# Substitutions in a minibinder against a DUF5946 family protein

The starting design is a 63-residue minibinder that lays its second and third helices, and the loop between them, against a largely helical site on a DUF5946 family protein from Erythrobacteraceae.

Starting design: MDVDRMTRRELQQEINRYIRQGGEDSERFYDYLYNIHGISIESMDDEVLRALLRFLEREARAR

Target: MNHKCFACGGSFVAVEGPTHKYMLSSPGCWKAYGGVLAREYENPMLFGAVHRLTVDAYALQHPGDASDRRARQSVWVHYAALYLSLRNNEDQSRIPSIMKKLTLRTFPVLPPAPTEFDVTLEDVLAQGERNHESAVKAWADCAFHAWAELGDQTVAMLKSL

Computed backbone of the complex, before any changes:
């Protein structure tokens, strides 16, 4: 049977099991995400093209508990990464070091998390490996725009580095 | 080492070894890892851990 992920709304095979400590999701969603990561680890072309976006999109659609410092950090840092990728065309090789610098600070309170998304991990899986790159790009774009309220503070944080 | 024959604990230990070779051993480094790379060595399936370890081994050889 399939169950809807309480965070992103995607439908996945219902399973039992652990999930990420603060990117909270249904276990079926977490297992499906692991499958997408494995696909990218095993294919250097896919990894190089979209792996940053895959992680960022997942994190933004699974924001967890806003009272948890690590969950807040995750949302702000991954939004900044998507901003760098999608708005600034930042060199992908430089983004992890920028994200690392951002994790050294404290982050503001988050606005209420978006709860409905047009594109989710479910859609990435449905497109299969042949369409993986385009599916992830659409997924990341969806996740980024859902959190648009973070934009001004993100720009300010990035300029202060 | 043959990744297909490794136990879950061996997979986790080797992945941790590669991660620590990044040069940071602080609690902040572990937060960075789980945040930045969106992984959880404790909760990911063995198959995913094998794929990750193979990836890390390939990256190490490319240097």
């Amino acid at each position: 049977m399939n169950h809807k992920c309480f965070a992103c709304g995607g439908s996945f095979v219902a399973v039992e099991g652990p999930t990420h400590k603060y990117m909270l999701s249904s276990p079926g969603c977490w297992k499906a995400y692991g499958g997408v990561l494995a696909r990218e680890y095993e294919n250097p072309m896919l990894f190089g093209a979209v792996h940053r976006l895959t992680v960022d999109a997942y994190a933004l659609q699974h924001p967890g508990d806003a009272s948890d410092r690590r969950a807040r950090q995750s949302v702000w840092v991954h939004y900044a990464a998507l901003y760098l990728s999608l708005r600034n065309n930042e060199d992908q090789s430089r983004i992890p070091s920028i994200m690392k610098k951002l994790t050294l600070r404290t982050f503001p309170v988050l606005p209420p998390a978006p709860t409905e998304f047009d594109v989710t991990l479910e859609d990435v899986l449905a497109q299969g490996e042949r369409n993986h790159e385009s599916a992830v790009k659409a997924w990341a774009d969806c996740a980024f725009h859902a959190w648009a309220e973070l934009g001004d503070q993100t720009v300010a944080m990035l300029k202060s580095l | 080492m043959d990744v297909d024959r490794m136990t879950r604990r061996e997979l986790q230990q080797e992945i941790n070894r590669y991660i620590r070779q990044g040069g940071e051993d602080s609690e902040r480094f572990y937060d960075y890892l789980y945040n930045i790379h969106g992984i959880s060595i404790e909760s990911m399936d063995d198959e995913v851990l094998r794929a990750l370890l193979r990836f890390l081994e390939r990256e190490a050889r490319a240097r």

Binder helix 2 forms salt bridges with target Arg70 and Lys100, the loop covers target Trp30, and helix 3 rests on target Tyr41 and Phe47. All structures and outcomes are computed rather than measured, with each change judged from its predicted interface.

## 1. Arg28His + Leu52Ala

Arg28His + Leu52Ala ranks about level with the start. Binder Arg28 lies against target Leu104, whereas histidine finds no steady partner, and Ala52 still reaches target Tyr41. Neither original side chain appears essential.

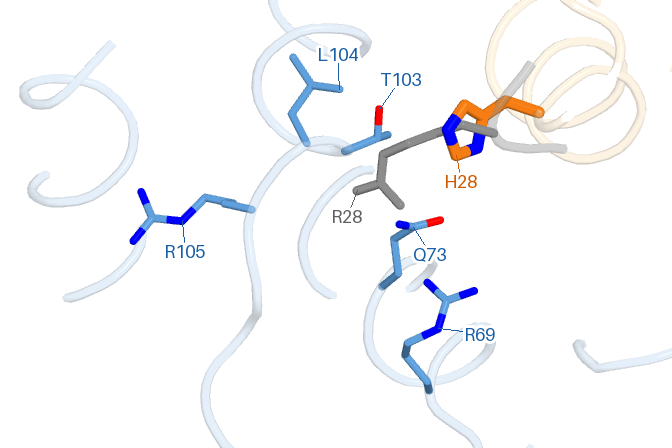
Arg28His near target Gln73, Thr103 and Leu104, with the old side chain gray, the new one orange and target residues blue. Throughout, dashed lines are the polar contacts of just the one model drawn; the text follows the consensus of the predictions, so the two can differ.

## 2. His37Tyr + Ser43Tyr

With His37Tyr + Ser43Tyr, the design ranks lower than the start. Binder position 37 only grazes the target either way. Tyr43 adds contact with target Lys21 but gives up serine's side-chain hydrogen bonds to target Thr19 and Trp30, suggesting that a small hydroxyl side chain fits better here.

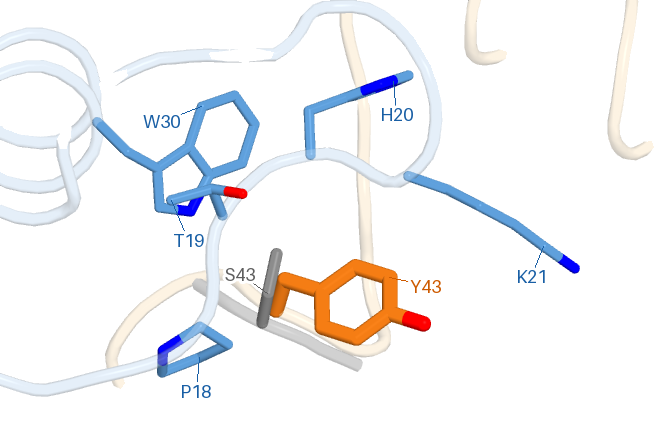
Ser43Tyr beside target Pro18, Thr19, Lys21 and Trp30.

## 3. Ser40Phe + Leu52Ile

Ser40Phe + Leu52Ile ranks lower than the starting design. Binder Phe40 extends serine's contact with target Trp30 to His20 and Lys21, and Ile52 stays on target Tyr41. However, binder Ala51 leaves that tyrosine, so the altered shapes may disturb neighbouring packing.

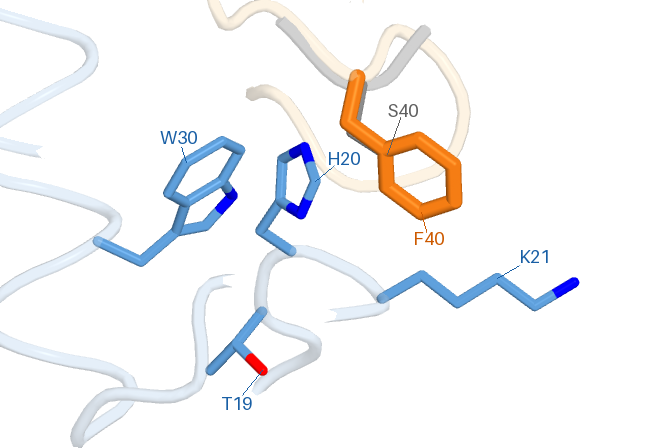
Ser40Phe with target His20, Lys21 and Trp30.

## 4. Asp45Asn + Phe55Val

The design carrying Asp45Asn + Phe55Val ranks far lower than the start. Neutral Asn45 loses the salt bridge to target Lys31, and Val55 touches target Tyr41 without spanning to Phe47 as the ring did. The salt bridges to target Arg70 and Lys100 also disappear. Lost charge pairing, lost aromatic packing or both could be responsible.

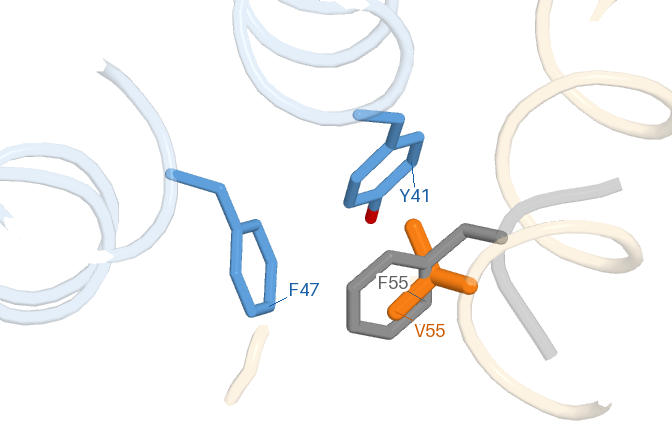
Phe55Val beside target Tyr41 and Phe47.

## 5. Glu24Asp + Ser40Ala

Glu24Asp + Ser40Ala leaves the ranking essentially unchanged. The shorter Asp24 drops the salt bridge to target Lys100, while Ala40 keeps contact with target Trp30 and adds His20. That bridge and the serine hydroxyl both seem dispensable.

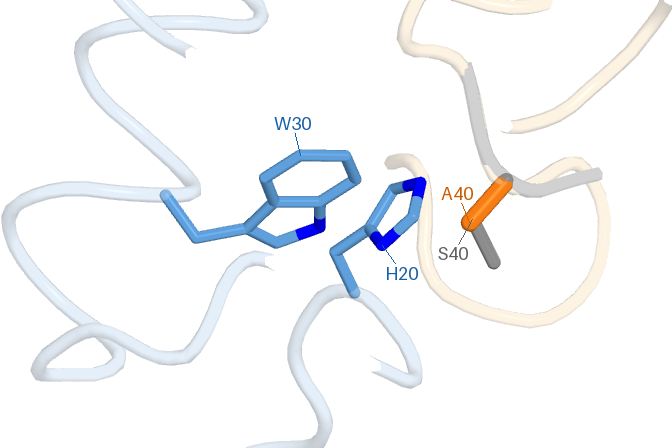
Ser40Ala with target His20 and Trp30.

## 6. His37Tyr + Leu52Phe

His37Tyr + Leu52Phe ranks higher than the start, and both substitutions are carried forward. Where histidine made only glancing contact, binder Tyr37 meets target Phe47 and forms backbone hydrogen bonds to target Tyr41 and His51. Phe52, like leucine, lies on target Tyr41, now joined by binder Ile39, while binder Asp31 loses its salt bridge to target Arg70. Tyr37 lacked its new contacts in trial 2, so Phe52 may help seat this region.

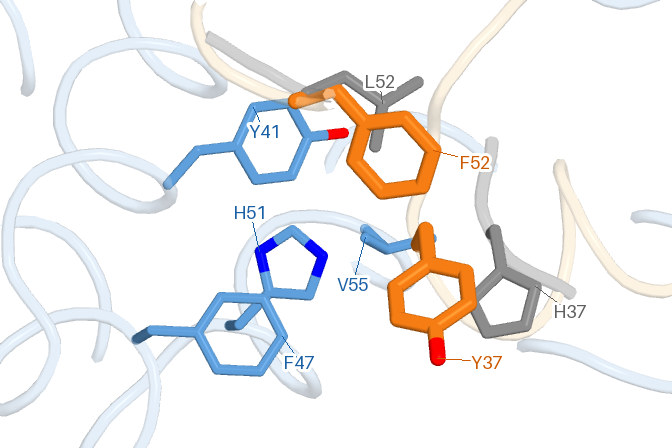
His37Tyr + Leu52Phe among target Tyr41, Phe47, His51 and Val55.

## 7. Ala51Gly + Phe52Tyr

Ala51Gly + Phe52Tyr ranks far lower than the best design so far. Binder Ala51 nestles against target Ala38, Tyr41 and Glu42; glycine surrenders most of this and may also loosen the helix. Tyr52 remains on target Tyr41, but binder Tyr37 loses its backbone hydrogen bond there. Either substitution could contribute.

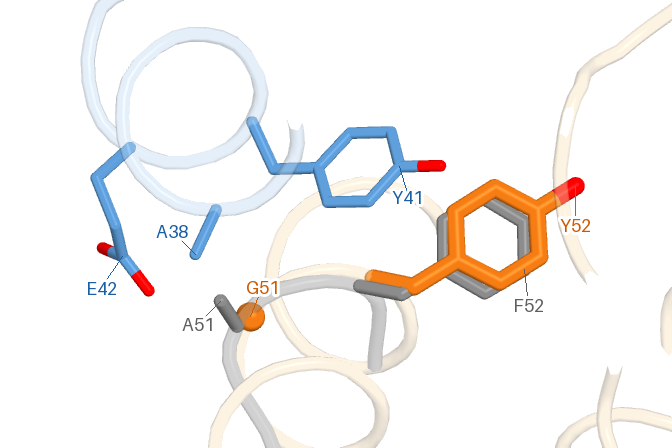
Ala51Gly + Phe52Tyr with target Ala38, Tyr41 and Glu42.

## 8. Arg28Phe + Phe52Glu

After Arg28Phe + Phe52Glu, the design ranks lower. Binder position 28 goes from marginal contact to no steady contact. Glu52 still touches target Tyr41, but a carboxylate is probably a poorer partner for that ring than phenylalanine.

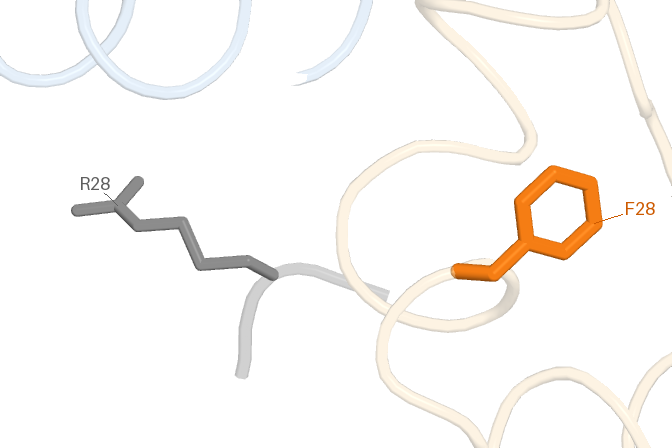
Arg28Phe, with the old binder laid onto the new pose and no target residue close enough to draw.

## 9. Ile36Val + Tyr37His

Ile36Val + Tyr37His ranks about even with the best design so far. Binder Val36 keeps the contact with target Pro96. His37 lets go of target Phe47 yet retains the backbone hydrogen bonds to target Tyr41 and His51. These evidently need no tyrosine, which points toward Phe52 as the larger contributor in trial 6.

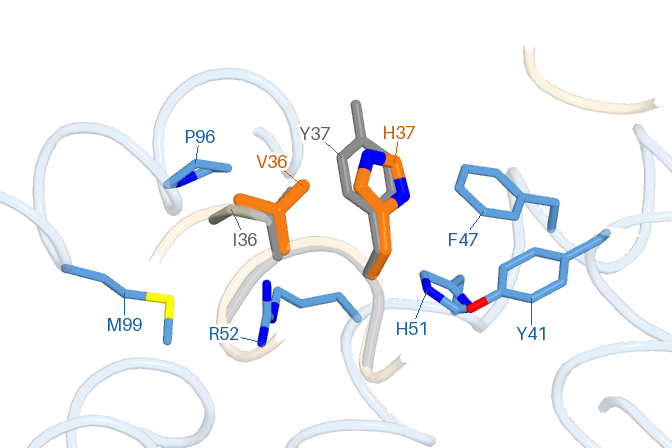
Ile36Val + Tyr37His near target Tyr41, Phe47, His51 and Pro96.

## 10. Asp31Phe + Ser43Thr

With Asp31Phe + Ser43Thr, the design ranks higher and becomes the best design so far. Binder Asp31 scarcely reached the target, whereas Phe31 lies across target Met99, Lys100 and Thr103. Binder Ile36 also gains contact with target Met99 and a backbone hydrogen bond to target His51. Thr43 repeats serine's contacts with target Pro18 and Trp30, so the new nonpolar packing is the likelier cause.

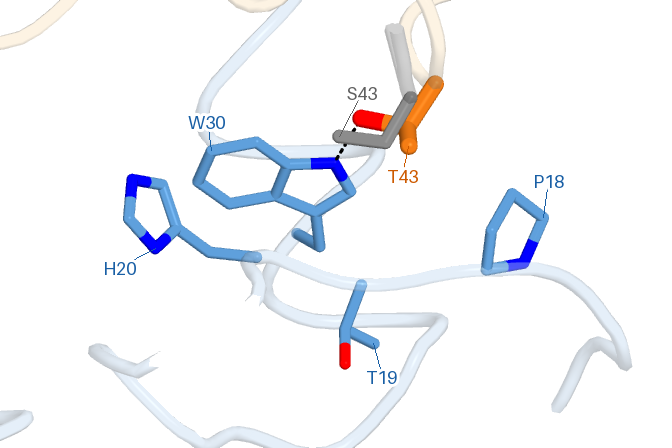
Ser43Thr beside target Pro18, Thr19, His20 and Trp30.

## 11. Asn35Asp + Ile39Met

Asn35Asp + Ile39Met makes little difference to the ranking. Binder Asp35 preserves the hydrogen bonds to target Arg52 and His78, and Met39 takes isoleucine's place on target Tyr41. Both positions appear to accept a similar side chain.

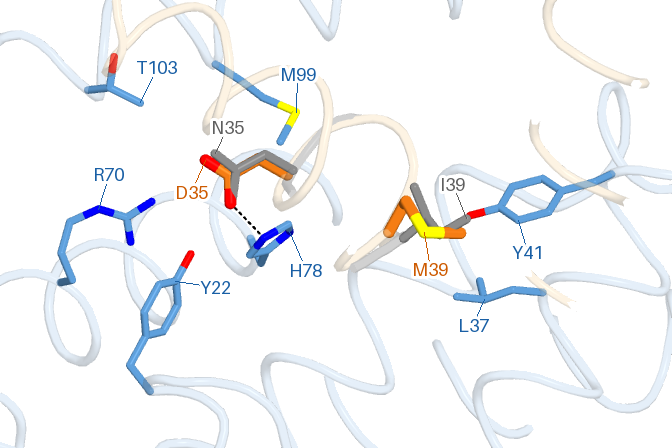
Asn35Asp + Ile39Met with target Tyr22, Tyr41, Arg70 and His78.

## 12. Tyr34Ser + Met44Phe

Tyr34Ser + Met44Phe ranks alongside the best design so far. Binder position 34 stays peripheral, and Phe44 covers the same target residues as methionine: Trp30, Tyr33, Gly34 and Leu37. The ring seems to offer nothing extra.

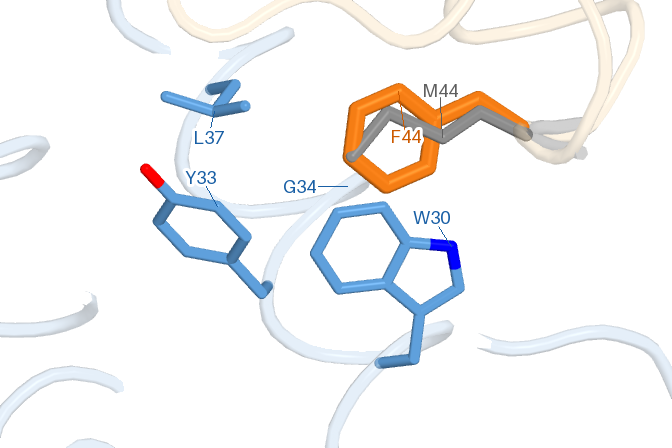
Met44Phe against target Trp30, Tyr33, Gly34 and Leu37.

## 13. Gly38Met + Phe52Arg

Gly38Met + Phe52Arg ranks lower. The pose shifts, and binder Asn35 loses its hold on target Arg52 and His78. Binder Gly38 sat lightly against target Tyr33, Leu37 and their neighbours, but methionine makes no steady contact, perhaps for lack of room. Arg52 stays on target Tyr41, though its charge may also contribute.

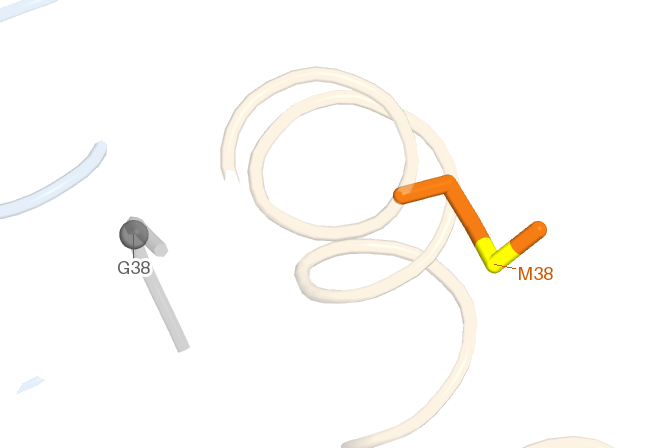
Gly38Met, with the old binder overlaid on the new pose and no target residue near enough to show.

## 14. Met44Gln + Val48Thr

The ranking holds roughly steady with Met44Gln + Val48Thr. Of methionine's target partners, binder Gln44 keeps only Trp30. Thr48 retains valine's contact with target Gly34 and adds a hydrogen bond to its backbone, possibly offsetting the lost packing.

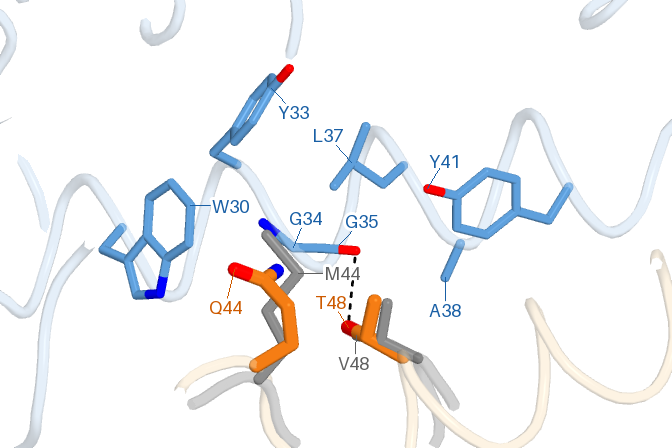
Met44Gln + Val48Thr along target Trp30, Tyr33, Gly34 and Leu37.

## 15. Tyr37Glu + Phe52Tyr

Tyr37Glu + Phe52Tyr ranks lower than the best design so far. Binder Glu37 keeps the backbone hydrogen bonds but loses target Phe47, and binder Ile36 loses its bond to target His51. Tyr52 remains on target Tyr41. Because losing the Phe47 contact was tolerated in trial 9, the new charge or the added hydroxyl is the more plausible cause.

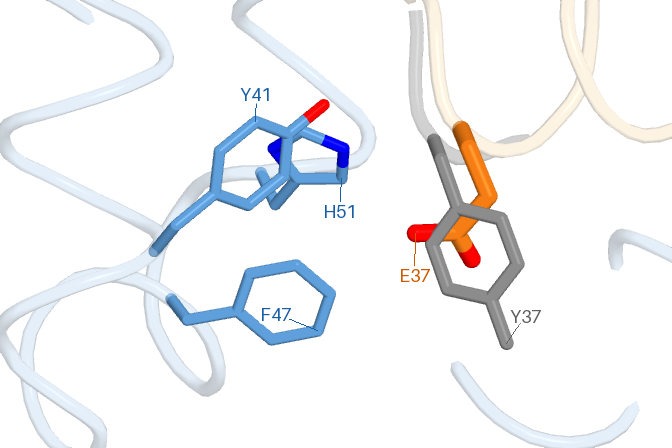
Tyr37Glu with target Tyr41, Phe47 and His51.

## 16. Thr43Ser + Phe55Tyr

Thr43Ser + Phe55Tyr brings no appreciable change in rank. Binder Ser43 keeps the contacts with target Pro18 and Trp30, and Tyr55 still spans target Tyr41 and Phe47. The tolerated return to serine supports Phe31 as the main contributor in trial 10.

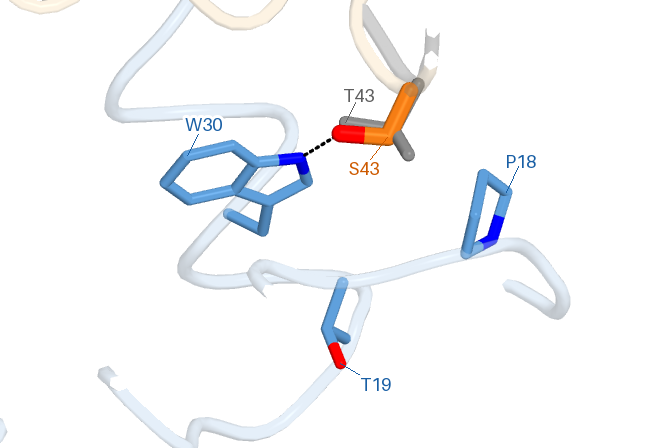
Thr43Ser beside target Pro18, Thr19 and Trp30.

## The final design and what the target favors

The best design overall, from trial 10, carries Asp31Phe + His37Tyr + Ser43Thr + Leu52Phe. It ranks higher than the start, and its predicted interface is confident.

Final design: MDVDRMTRRELQQEINRYIRQGGEDSERFYFYLYNIYGISIETMDDEVLRAFLRFLEREARAR

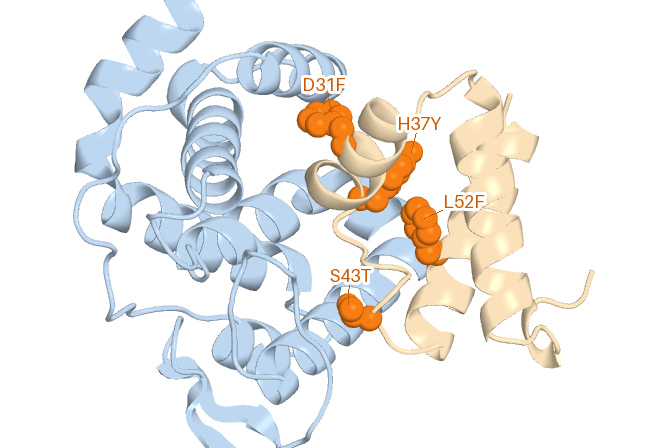
The final complex, with the target pale blue, the binder pale orange and side chains that differ from the start as orange spheres.

Substitutions were tested in pairs, so preferences at single positions are inferences. The predictions favor binder phenylalanines at 31, against target Met99, Lys100 and Thr103, and at 52, against target Tyr41, supported by alanine at 51 and an aromatic ring at 55. Among polar contacts, they favor serine or threonine at binder 43 for target Trp30, asparagine or aspartate at 35 for target His78, and aspartate at 45 for target Lys31. Either tyrosine or histidine at binder 37 supports backbone bonds to target Tyr41 and His51.

Binder positions 34 and 44 appear permissive. The lower-ranking designs argue against tyrosine or a charged residue at 52, bulky side chains at 38, 40 or 43, glutamate at 37, removing the charge at 45, and trimming 51 or 55.